# Nanobody substitutions against a Uma2 family endonuclease

The target was a Uma2 family endonuclease from Chloroflexota, possibly a single domain of it.

Target sequence: MIAEAVEPTNQVELTRHRFSVGEYLRIVEASLLGEDSRVELLWGEIVETSPIHVAHTSTLNQSVWLLTNILGKQVILGVQNPVQLDDKSLPQPDVAVLQFQNDFYKEQYPGSDDTLLLNEVADSSLRYDQRIRSKLYGAAGIADYWIVNLSARQIEVYREPQQDGYRTVTRYAPGESLLPLAITDVSLSASEILGMAA

Starting nanobody, numbered sequentially: QVQLVESGGGLVQPGGSLRLSCAASRSILGSLATGWYRQAPGKERESVASHILGGLTLYADSVKGRFTISRDNAKNTVYLQMNSLKPEDTAVYYCTTLESTAPPLSWGQGTQVTVSS

Computed backbone of the complex, before any changes:
């Protein structure tokens, strides 16, 4: 019996398949991603996302309530619904502030040109939101991207999109106010978004 | 259309194990996904486990840690190893495959798994 060290030279080089949105949706519609899985498509890769906890859920509810009351019928809010950024990317942001459209995007996912603001509530997902999502959203030209950073009790606002992310990041603490880039006649309290006493 | 034949079902006591097999009539190497569904009487069919092209495997929360999907591409066979079986796992189990360009899912006839004392 000859014993030899295992060499990778006989392995087939594995090229990871890069899924189109169409291919991904076929898998989703076939329920082959499981009904309990949390996944999204980023640059052709199917990525599992972190579980949602109570603090994340309550902050998300409050953000939706605040944005609805302040922005009214001028926009449509997509809550944990896909946004199609290109033919290989279909992320599922916590909140998307979308241009108003009479059919409520019944026939197609909203795209980058439809998106006024993306808002992510970050707890266990902070590094993913800061590193992966910021690069994706920046490369897609999303002009205004917010991370509600629960652990640091601040809101990170990313602006001036570029191919590798954003040129500008501004941080807002409790007691400060911030404005959506596209909707400048409103002001939002960082304390209220973070779920703190105003 | 690929033809799928499931086998390996049967009667088993709670805590027991079964290995389901799904033989495909031709190569499944390039399929977008292969997977297992189950349907208990009076309930909707539900996804149990999936093997996505490129190696990602996904499981229903109710079976995570107990079930393992795998493939043997040389035999054109998909497996579902089911351990620590519970009465709630009683169902007909169906193998599926989704092709990249073709019509909807291919399905087999199913195999019955019964978990009871």
């Amino acid at each position: 019996m000859i014993a030899e060290a295992v060499e990778p030279t006989n392995q087939v080089e594995l090229t990871r398949h890069r899924f189109s949105v169409g291919e991904y949706l076929r898998i989703v519609e076939a329920s082959l991603l499981g009904e309990d899985s949390r996944v999204e498509l980023l640059w052709g890769e199917i990525v599992e996302t972190s579980p949602i906890h109570v603090a994340h859920t309550s902050t998300l509810n409050q953000s939706v309530w605040l944005l609805t009351n302040i922005l009214g019928k001028q926009v449509i809010l997509g809550v944990q619904n896909p946004v199609q950024l290109d033919d290989k990317s279909l992320p599922q942001p916590d909140v998307a502030v979308l241009q108003f459209q009479n059919d409520f995007y019944k026939e197609q996912y909203p795209g980058s040109d439809d998106t006024l603001l993306l808002n992510e509530v970050a707890d266990s997902s902070l590094r993913y939101d800061q590193r992966i999502r910021s690069k994706l959203y920046g490369a897609a030209g999303i002009a205004d991207y917010w991370i509600v950073n629960l652990s640091a009790r601040q809101i990170e606002v990313y602006r001036e999109p570029q191919q590798d992310g954003y040129r500008t990041v501004t941080r807002y603490a409790p007691g400060e106010s911030l404005l959506p880039l596209a909707i400048t006649d409103v002001s939002l309290s960082a304390s209220e978004i973070l779920g703190m006493a105003a | 259309q690929v033809q799928l034949v499931e086998s390996g079902g049967g009667l088993v006591q709670p805590g027991g194990s079964l290995r389901l097999s799904c033989a495909a009539s031709r190569s499944i190497l390039g399929s977008l996904a292969t997977g297992w569904y189950r349907q208990a009487p009076g309930k909707e069919r539900e996804s149990v486990a999936s093997h996505i092209l490129g190696g990602l495997t996904l499981y229903a929360d109710s079976v995570k840690g107990r079930f393992t999907i795998s493939r043997d591409n040389a035999k054109n066979t998909v497996y579902l190893q089911m351990n620590s079986l519970k009465p709630e796992d009683t169902a007909v189990y169906y193998c599926t495959t989704l092709e990249s360009t073709a019509p909807p899912l291919s399905w087999g006839q199913g195999t019955q798994v019964t978990v009871s004392s």

All structures and binding changes here came from a model's predictions for each variant's interface, and none were measured.

## CDR2 and CDR3 contacts

The first variant combined I52T, L58H and L105R. In the starting design, I52 packed against target F19, I27 and L33, L58 against target L33 and E48, and L105 against target A30. The variant underperformed in silico and could not be placed reliably on the target. Putting polar or charged groups into three largely hydrophobic contacts plausibly cost too much, and the starting design remained the current lead.

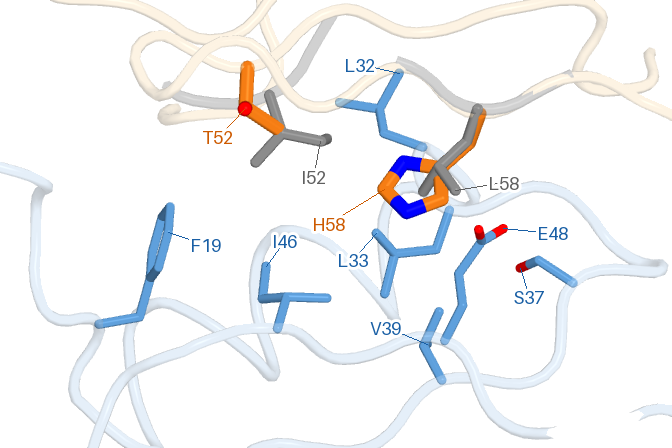
I52T and L58H overlaid on the earlier pose near target F19, L33 and E48, with old side chains gray, new ones orange and target residues blue. Here and below, any dashes link polar atoms that lie close in one sampled model; some don't hold up in repeat predictions, and the text doesn't count them.

Next came T101E and A102S in CDR3. T101 had no steady contact, while A102 hydrogen-bonded through its backbone to target R26. Predicted binding was essentially unchanged, so neither was kept. Both new residues only grazed R26, suggesting that the added acid found no firm charge partner.

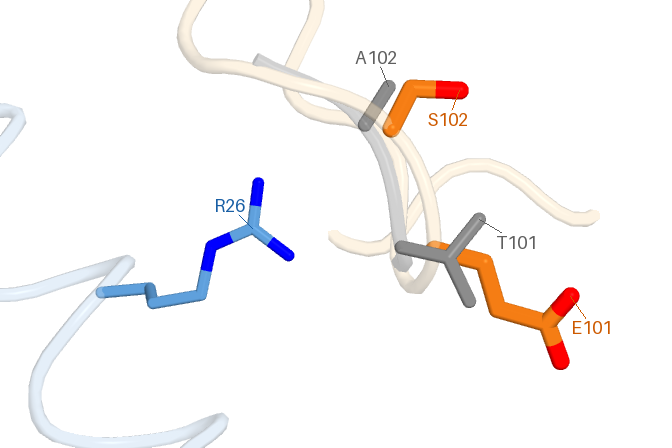
A102S and T101E beside target R26.

G54E, T101D and A102L altered two residues without steady contacts, plus A102 with its backbone bond to target R26. The calculation disfavored the combination. It gave no trustworthy pose, leaving it unclear whether the added charges or the larger leucine were responsible.

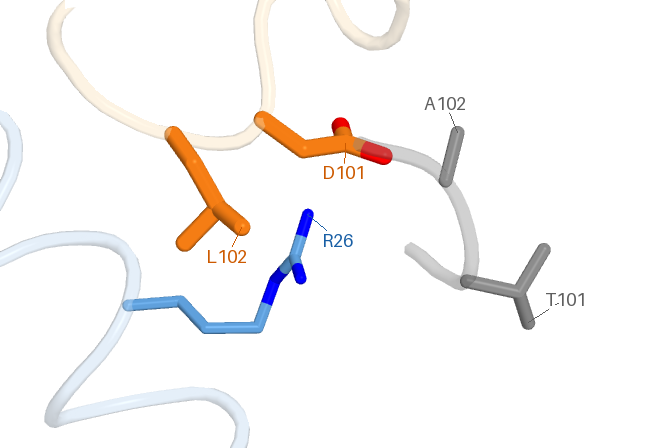
A102L and T101D overlaid on the earlier pose beside target R26.

G35I, I52V and L98G followed. G35 brushed target L32, I52 lay against target F19, I27 and L33, and L98 covered target R26, I27 and L32. This variant was predicted to bind worse, with an uncertain placement. Trimming two well-packed side chains may have left gaps, though isoleucine could also have crowded position 35.

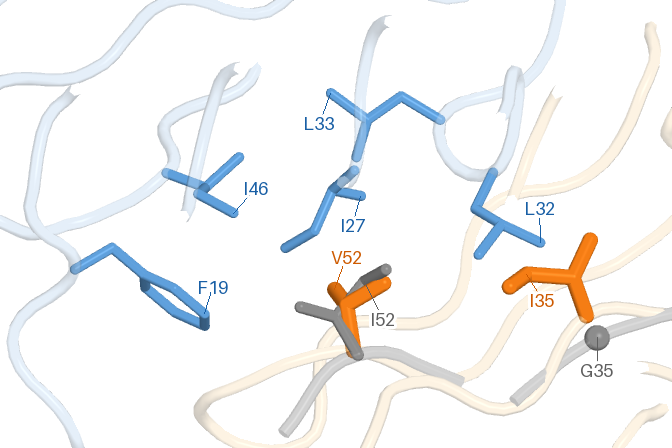
I52V and G35I overlaid on the earlier pose near target F19, I27, L32 and L33.

L53I and L105Y replaced the leucines resting on target H17 and F19 and on target A30, respectively. The pair was computed to be unfavorable, and no dependable complex emerged. Both kept largely hydrophobic side chains, so shape may have mattered: isoleucine branches closer to the backbone, and tyrosine is bulkier.

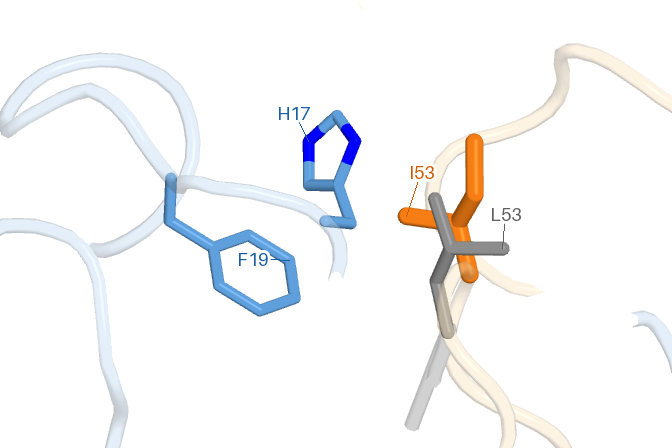
L53I beside target H17 and F19.

L56D was paired with L105V, where the original leucines met target I46 and A30. The variant underperformed the current lead in silico and lacked a convincing pose. Aspartate was probably a poor neighbor for I46, and valine may have fallen short of A30.

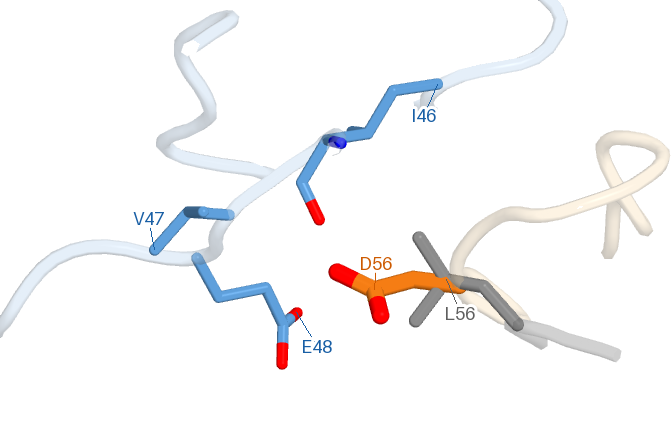
L56D overlaid on the earlier pose near target I46, V47 and E48.

L58V and A102W changed the leucine touching target L33 and E48 and the alanine whose backbone bonded to target R26. Predicted to bind better, this variant became the current lead. V58 retained only the target L33 contact, and W102 had no steady partner. The pose shifted: binder L32 reached target R26, while binder A33 and I52 lost packing on target L32 and L33, respectively, and S47 lost its bond to the target S31 backbone. These contacts did not readily explain the gain.

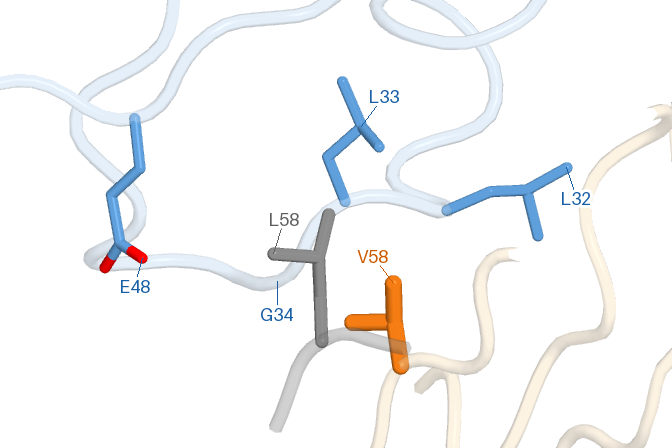
L58V near target L32, L33 and E48.

## The target's strand and its L32 loop

G54N, L56Y and W102V were then tried together. G54 lightly touched target H17, L56 lightly touched target L33, and W102 had no stable contact. The set was disfavored by the calculation. Yet N54 packed against target R16, H17 and F19 and bonded to the H17 backbone, Y56 skimmed target I46, and V102 restored the backbone bond to target R26. Several original contacts returned, but binder L32 left target R26 and L98 left target A30, which may have offset the additions.

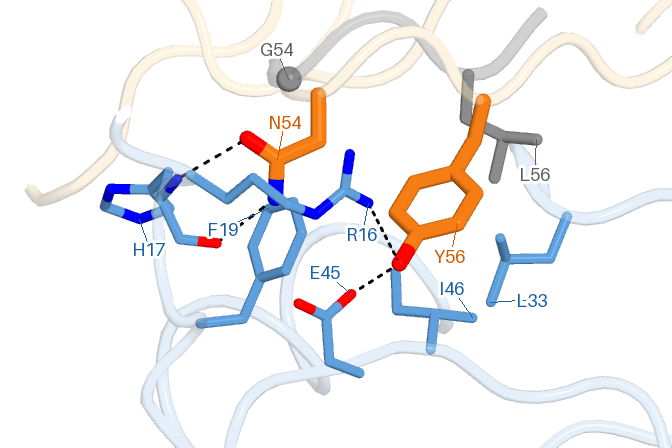
L56Y and G54N near target R16, H17, F19 and I46.

L32Y, S50W and P104W introduced three aromatic side chains. Binder L32 had packed against target E23 and R26, S50 had touched target L32 and bonded to its backbone, and P104 had grazed target R26. The variant was predicted to bind far worse. No reliable pose was found, perhaps because the rings overfilled the available space.

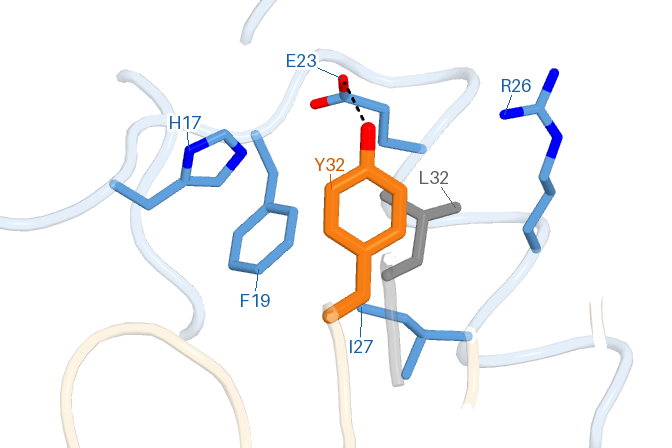
L32Y near target F19, E23, R26 and I27.

L56Y and W102V were tested without G54N, again replacing a marginal contact with target L33 and an unengaged tryptophan. This pair underperformed in silico. Y56 packed against target I46 and bonded to its backbone, and V102 bonded to target R26. However, the binder L32 contact with target R26 and the L98 contact with target A30 disappeared again. G54N was therefore not needed to produce a decline.

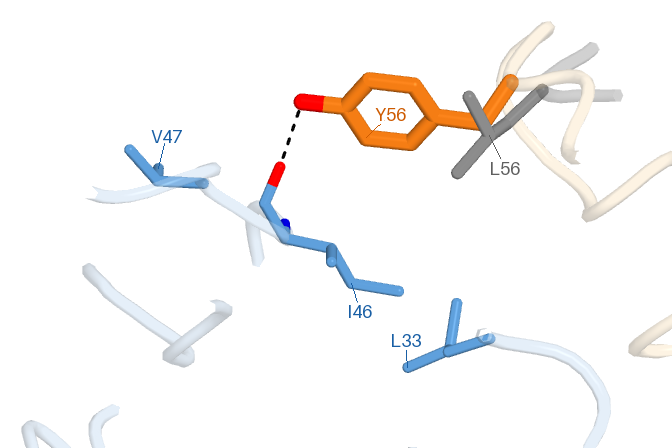
L56Y near target L33, I46 and V47.

In the next variant, L56I accompanied L98D and S100E. L56 only brushed target L33, but L98 lay across target R26, I27, A30 and L32, and S100 made a backbone bond to R26. The calculation strongly disfavored it and could not settle on a pose. Although acids might seem suited to R26, aspartate at 98 would sit on a mostly nonpolar surface, a likely liability.

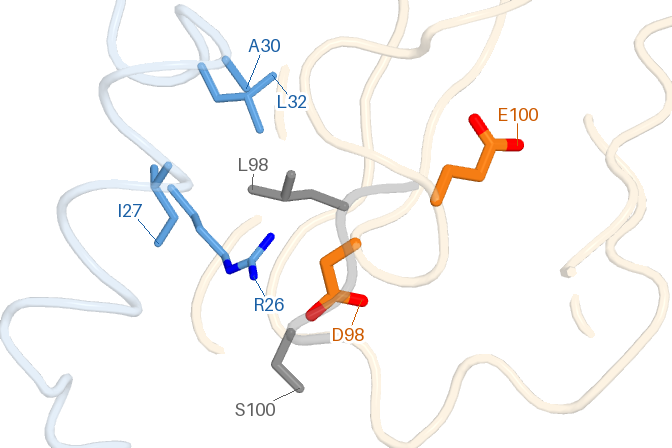
L98D and S100E overlaid on the earlier pose near target R26, I27, A30 and L32.

A33L and W102V replaced an alanine that just reached target L32 and the tryptophan with no steady partner. The pair outperformed the current lead in silico and took its place. Binder L33 packed against target A30, and the backbones of V102 and P103 bonded to target R26. In the shifted pose, S47 and V58 took over from Y37 in packing against target L32, while S50 lost its hydrogen bond and binder L32 left target R26. Since W102V had also appeared in two disfavored variants, the extra hydrophobic reach at 33 was a plausible contributor, though never isolated.

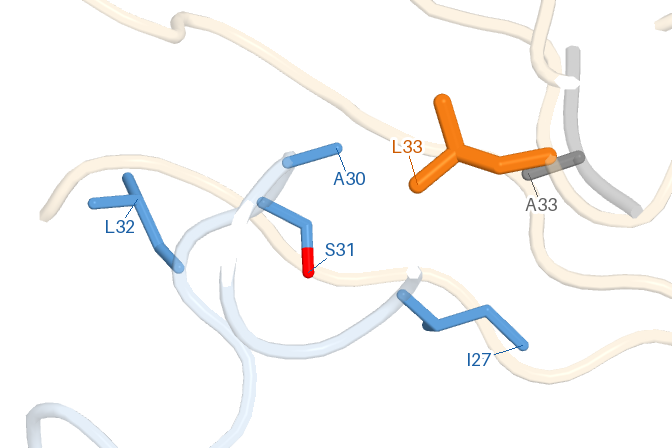
A33L near target I27, A30, S31 and L32.

G54N and L56Y returned on this background, joined by T57Y. G54 and T57 had no steady contacts, and L56 just touched target L33 and I46. The combination was computed to be favorable and became the current lead. N54 packed against target R16, H17 and F19 and bonded to the H17 backbone. Y56 packed against target I46 and hydrogen-bonded to its backbone and to target R16, while Y57 only skimmed target A3 and V6. Given their earlier showing, N54 and Y56 apparently depended on context, perhaps the shifted pose or Y57.

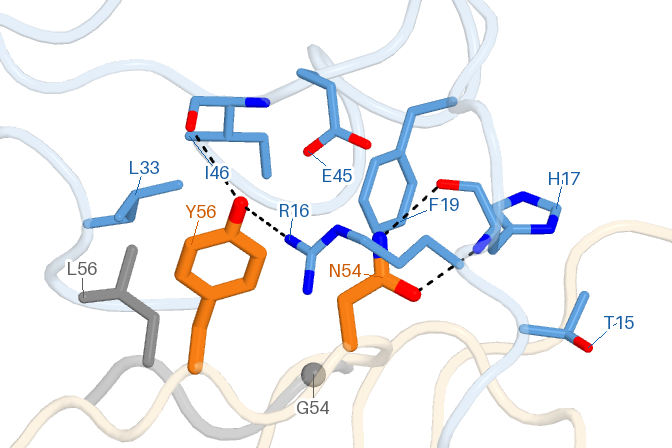
L56Y and G54N near target R16, H17, F19, E45 and I46.

## The target helix and the surrounding contacts

L98D and L105Y changed two leucines on the target helix, L98 against R26 and I27 and L105 against A30. Predicted binding was much worse, with no credible placement. Each substitution had already featured in a disfavored variant, consistent with this face preferring medium-sized aliphatic side chains.

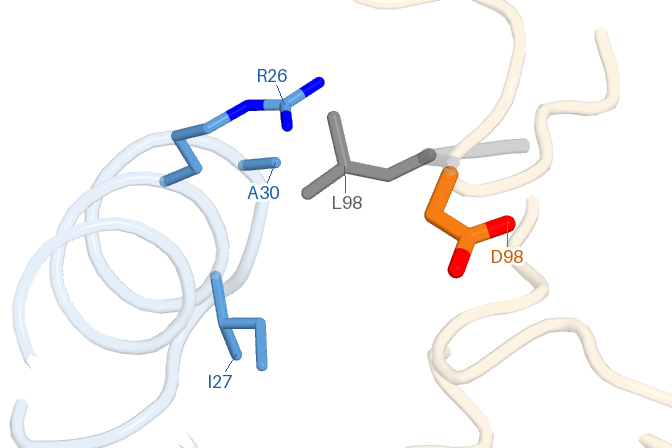
L98D overlaid on the earlier pose near target R26, I27 and A30.

S50G and E99Q altered a serine grazing target A30 and S31 and a glutamate whose backbone bonded to target R26. The variant underperformed by a wide margin in silico. Q99 kept that bond and G50 brushed target L32, but the pose moved. Binder L33 and Y37 now packed against target L32, while binder L33 lost target A30, Y56 lost its packing on target I46, and V58 lost target L33. Glycine may have loosened the base of CDR2, although removing the charge at 99 could also have mattered.

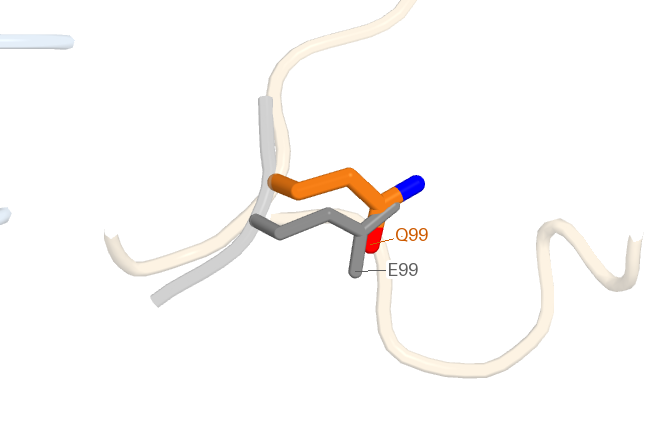
E99Q, with no target residue near enough to draw.

S50Y, I52Y and L105I came next. S50 lay at the edge of target A30 and S31, I52 packed against target I27 and L33, and L105 met target A30. The set was computed to be highly unfavorable and yielded no reliable complex. Two neighboring tyrosines may have crowded the target's L32 loop, with the reshaped side chain at 105 another possible cost.

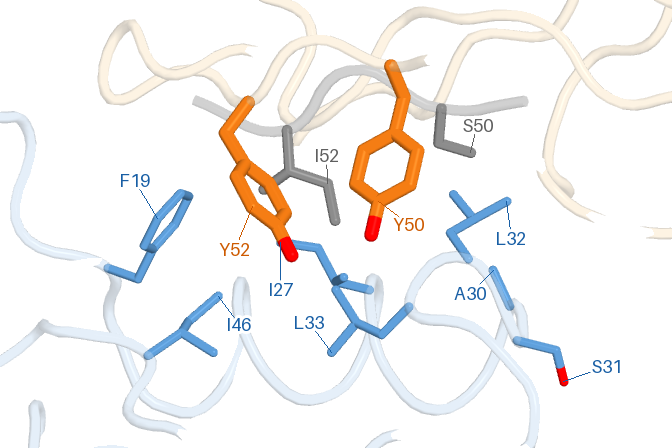
I52Y and S50Y near target F19, I27, A30, L32 and L33.

N54G and Y56L restored two starting residues while leaving Y57. N54 had engaged target R16, H17 and F19, and Y56 had engaged target R16 and I46. The reversion was predicted to bind far worse. G54 made no steady contact, and L56 still packed against I46 but formed no hydrogen bonds. This isolated the pair's value on this background, probably from combining packing with polar bonds.

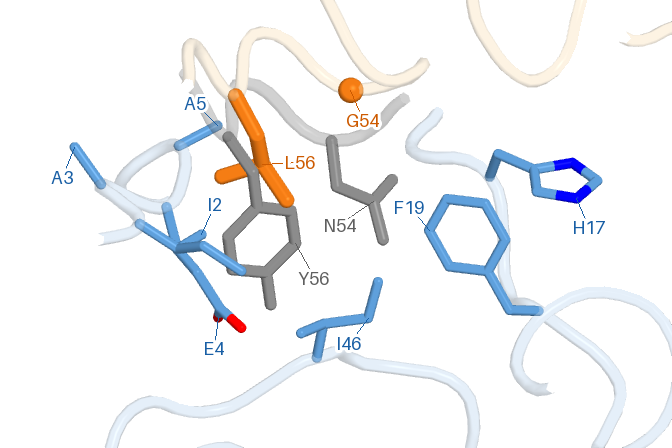
Y56L and N54G near target I2, H17, F19 and I46.

L29A and T101D changed two residues that had no steady target contact. The calculation favored the pair, and both were kept. Neither new residue made a steady contact either, so any explanation, such as altered loop shape or long-range attraction to target R26, remained speculative.

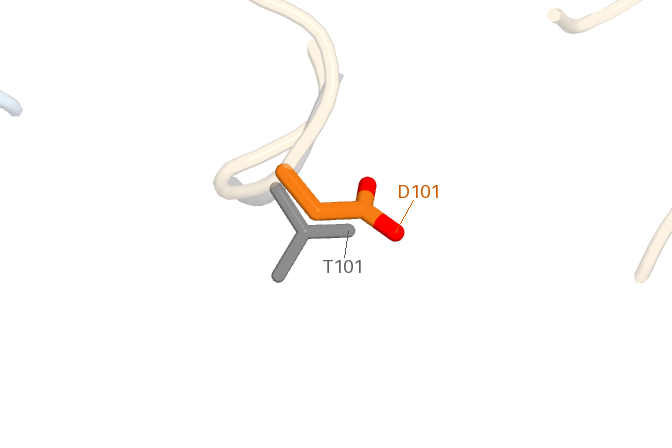
T101D, with no target residue within drawing range.

## The interface as a whole

That variant was the best overall and was predicted to bind far better than the start, with a confidently modelled interface. It carried L29A, A33L, G54N, L56Y, T57Y, L58V, T101D and A102V.

Final sequence: QVQLVESGGGLVQPGGSLRLSCAASRSIAGSLLTGWYRQAPGKERESVASHILNGYYVYADSVKGRFTISRDNAKNTVYLQMNSLKPEDTAVYYCTTLESDVPPLSWGQGTQVTVSS

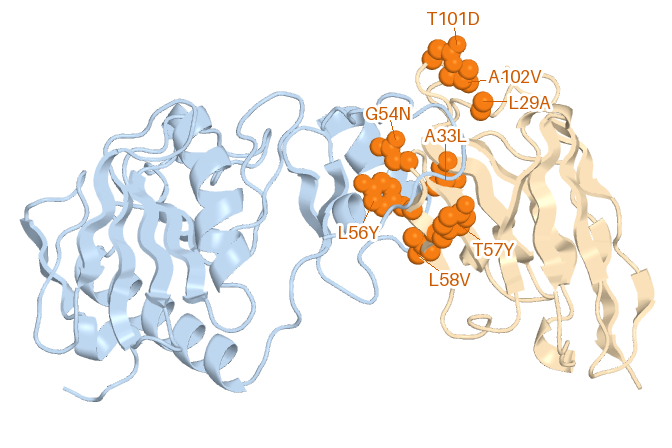
The final complex, with the target pale blue, the binder pale orange and the side chains that differ from the start as orange spheres.

The predictions favored an aliphatic core over the target's helix and adjoining loops. Binder L32 covered target F19, E23 and I27, I52 covered target I27 and L33, and L53 met target H17 and F19. V58 lay on target L32 and L33, L98 on target R26 and I27, and binder L33 and L105 on target A30.

At the edge, the predictions favored side chains able to both pack and hydrogen-bond: asparagine at 54 against target R16, H17 and F19, and tyrosine at 56, which packed on target I2 and I46 and bonded to R16, E45 and the I46 backbone. Target R26 was held by the backbone at binder positions 99, 102 and 103, suggesting that loop shape mattered there. In the framework, Y37 bonded to the target A30 backbone, and K64 formed a salt bridge with target D36, despite the like charge of binder D61 nearby.

The calculation disfavored every variant that replaced S50, I52, L98 or L105, though these changes always came with others. The predictions thus favored keeping those residues and avoiding charges, cavities or large rings in the hydrophobic core.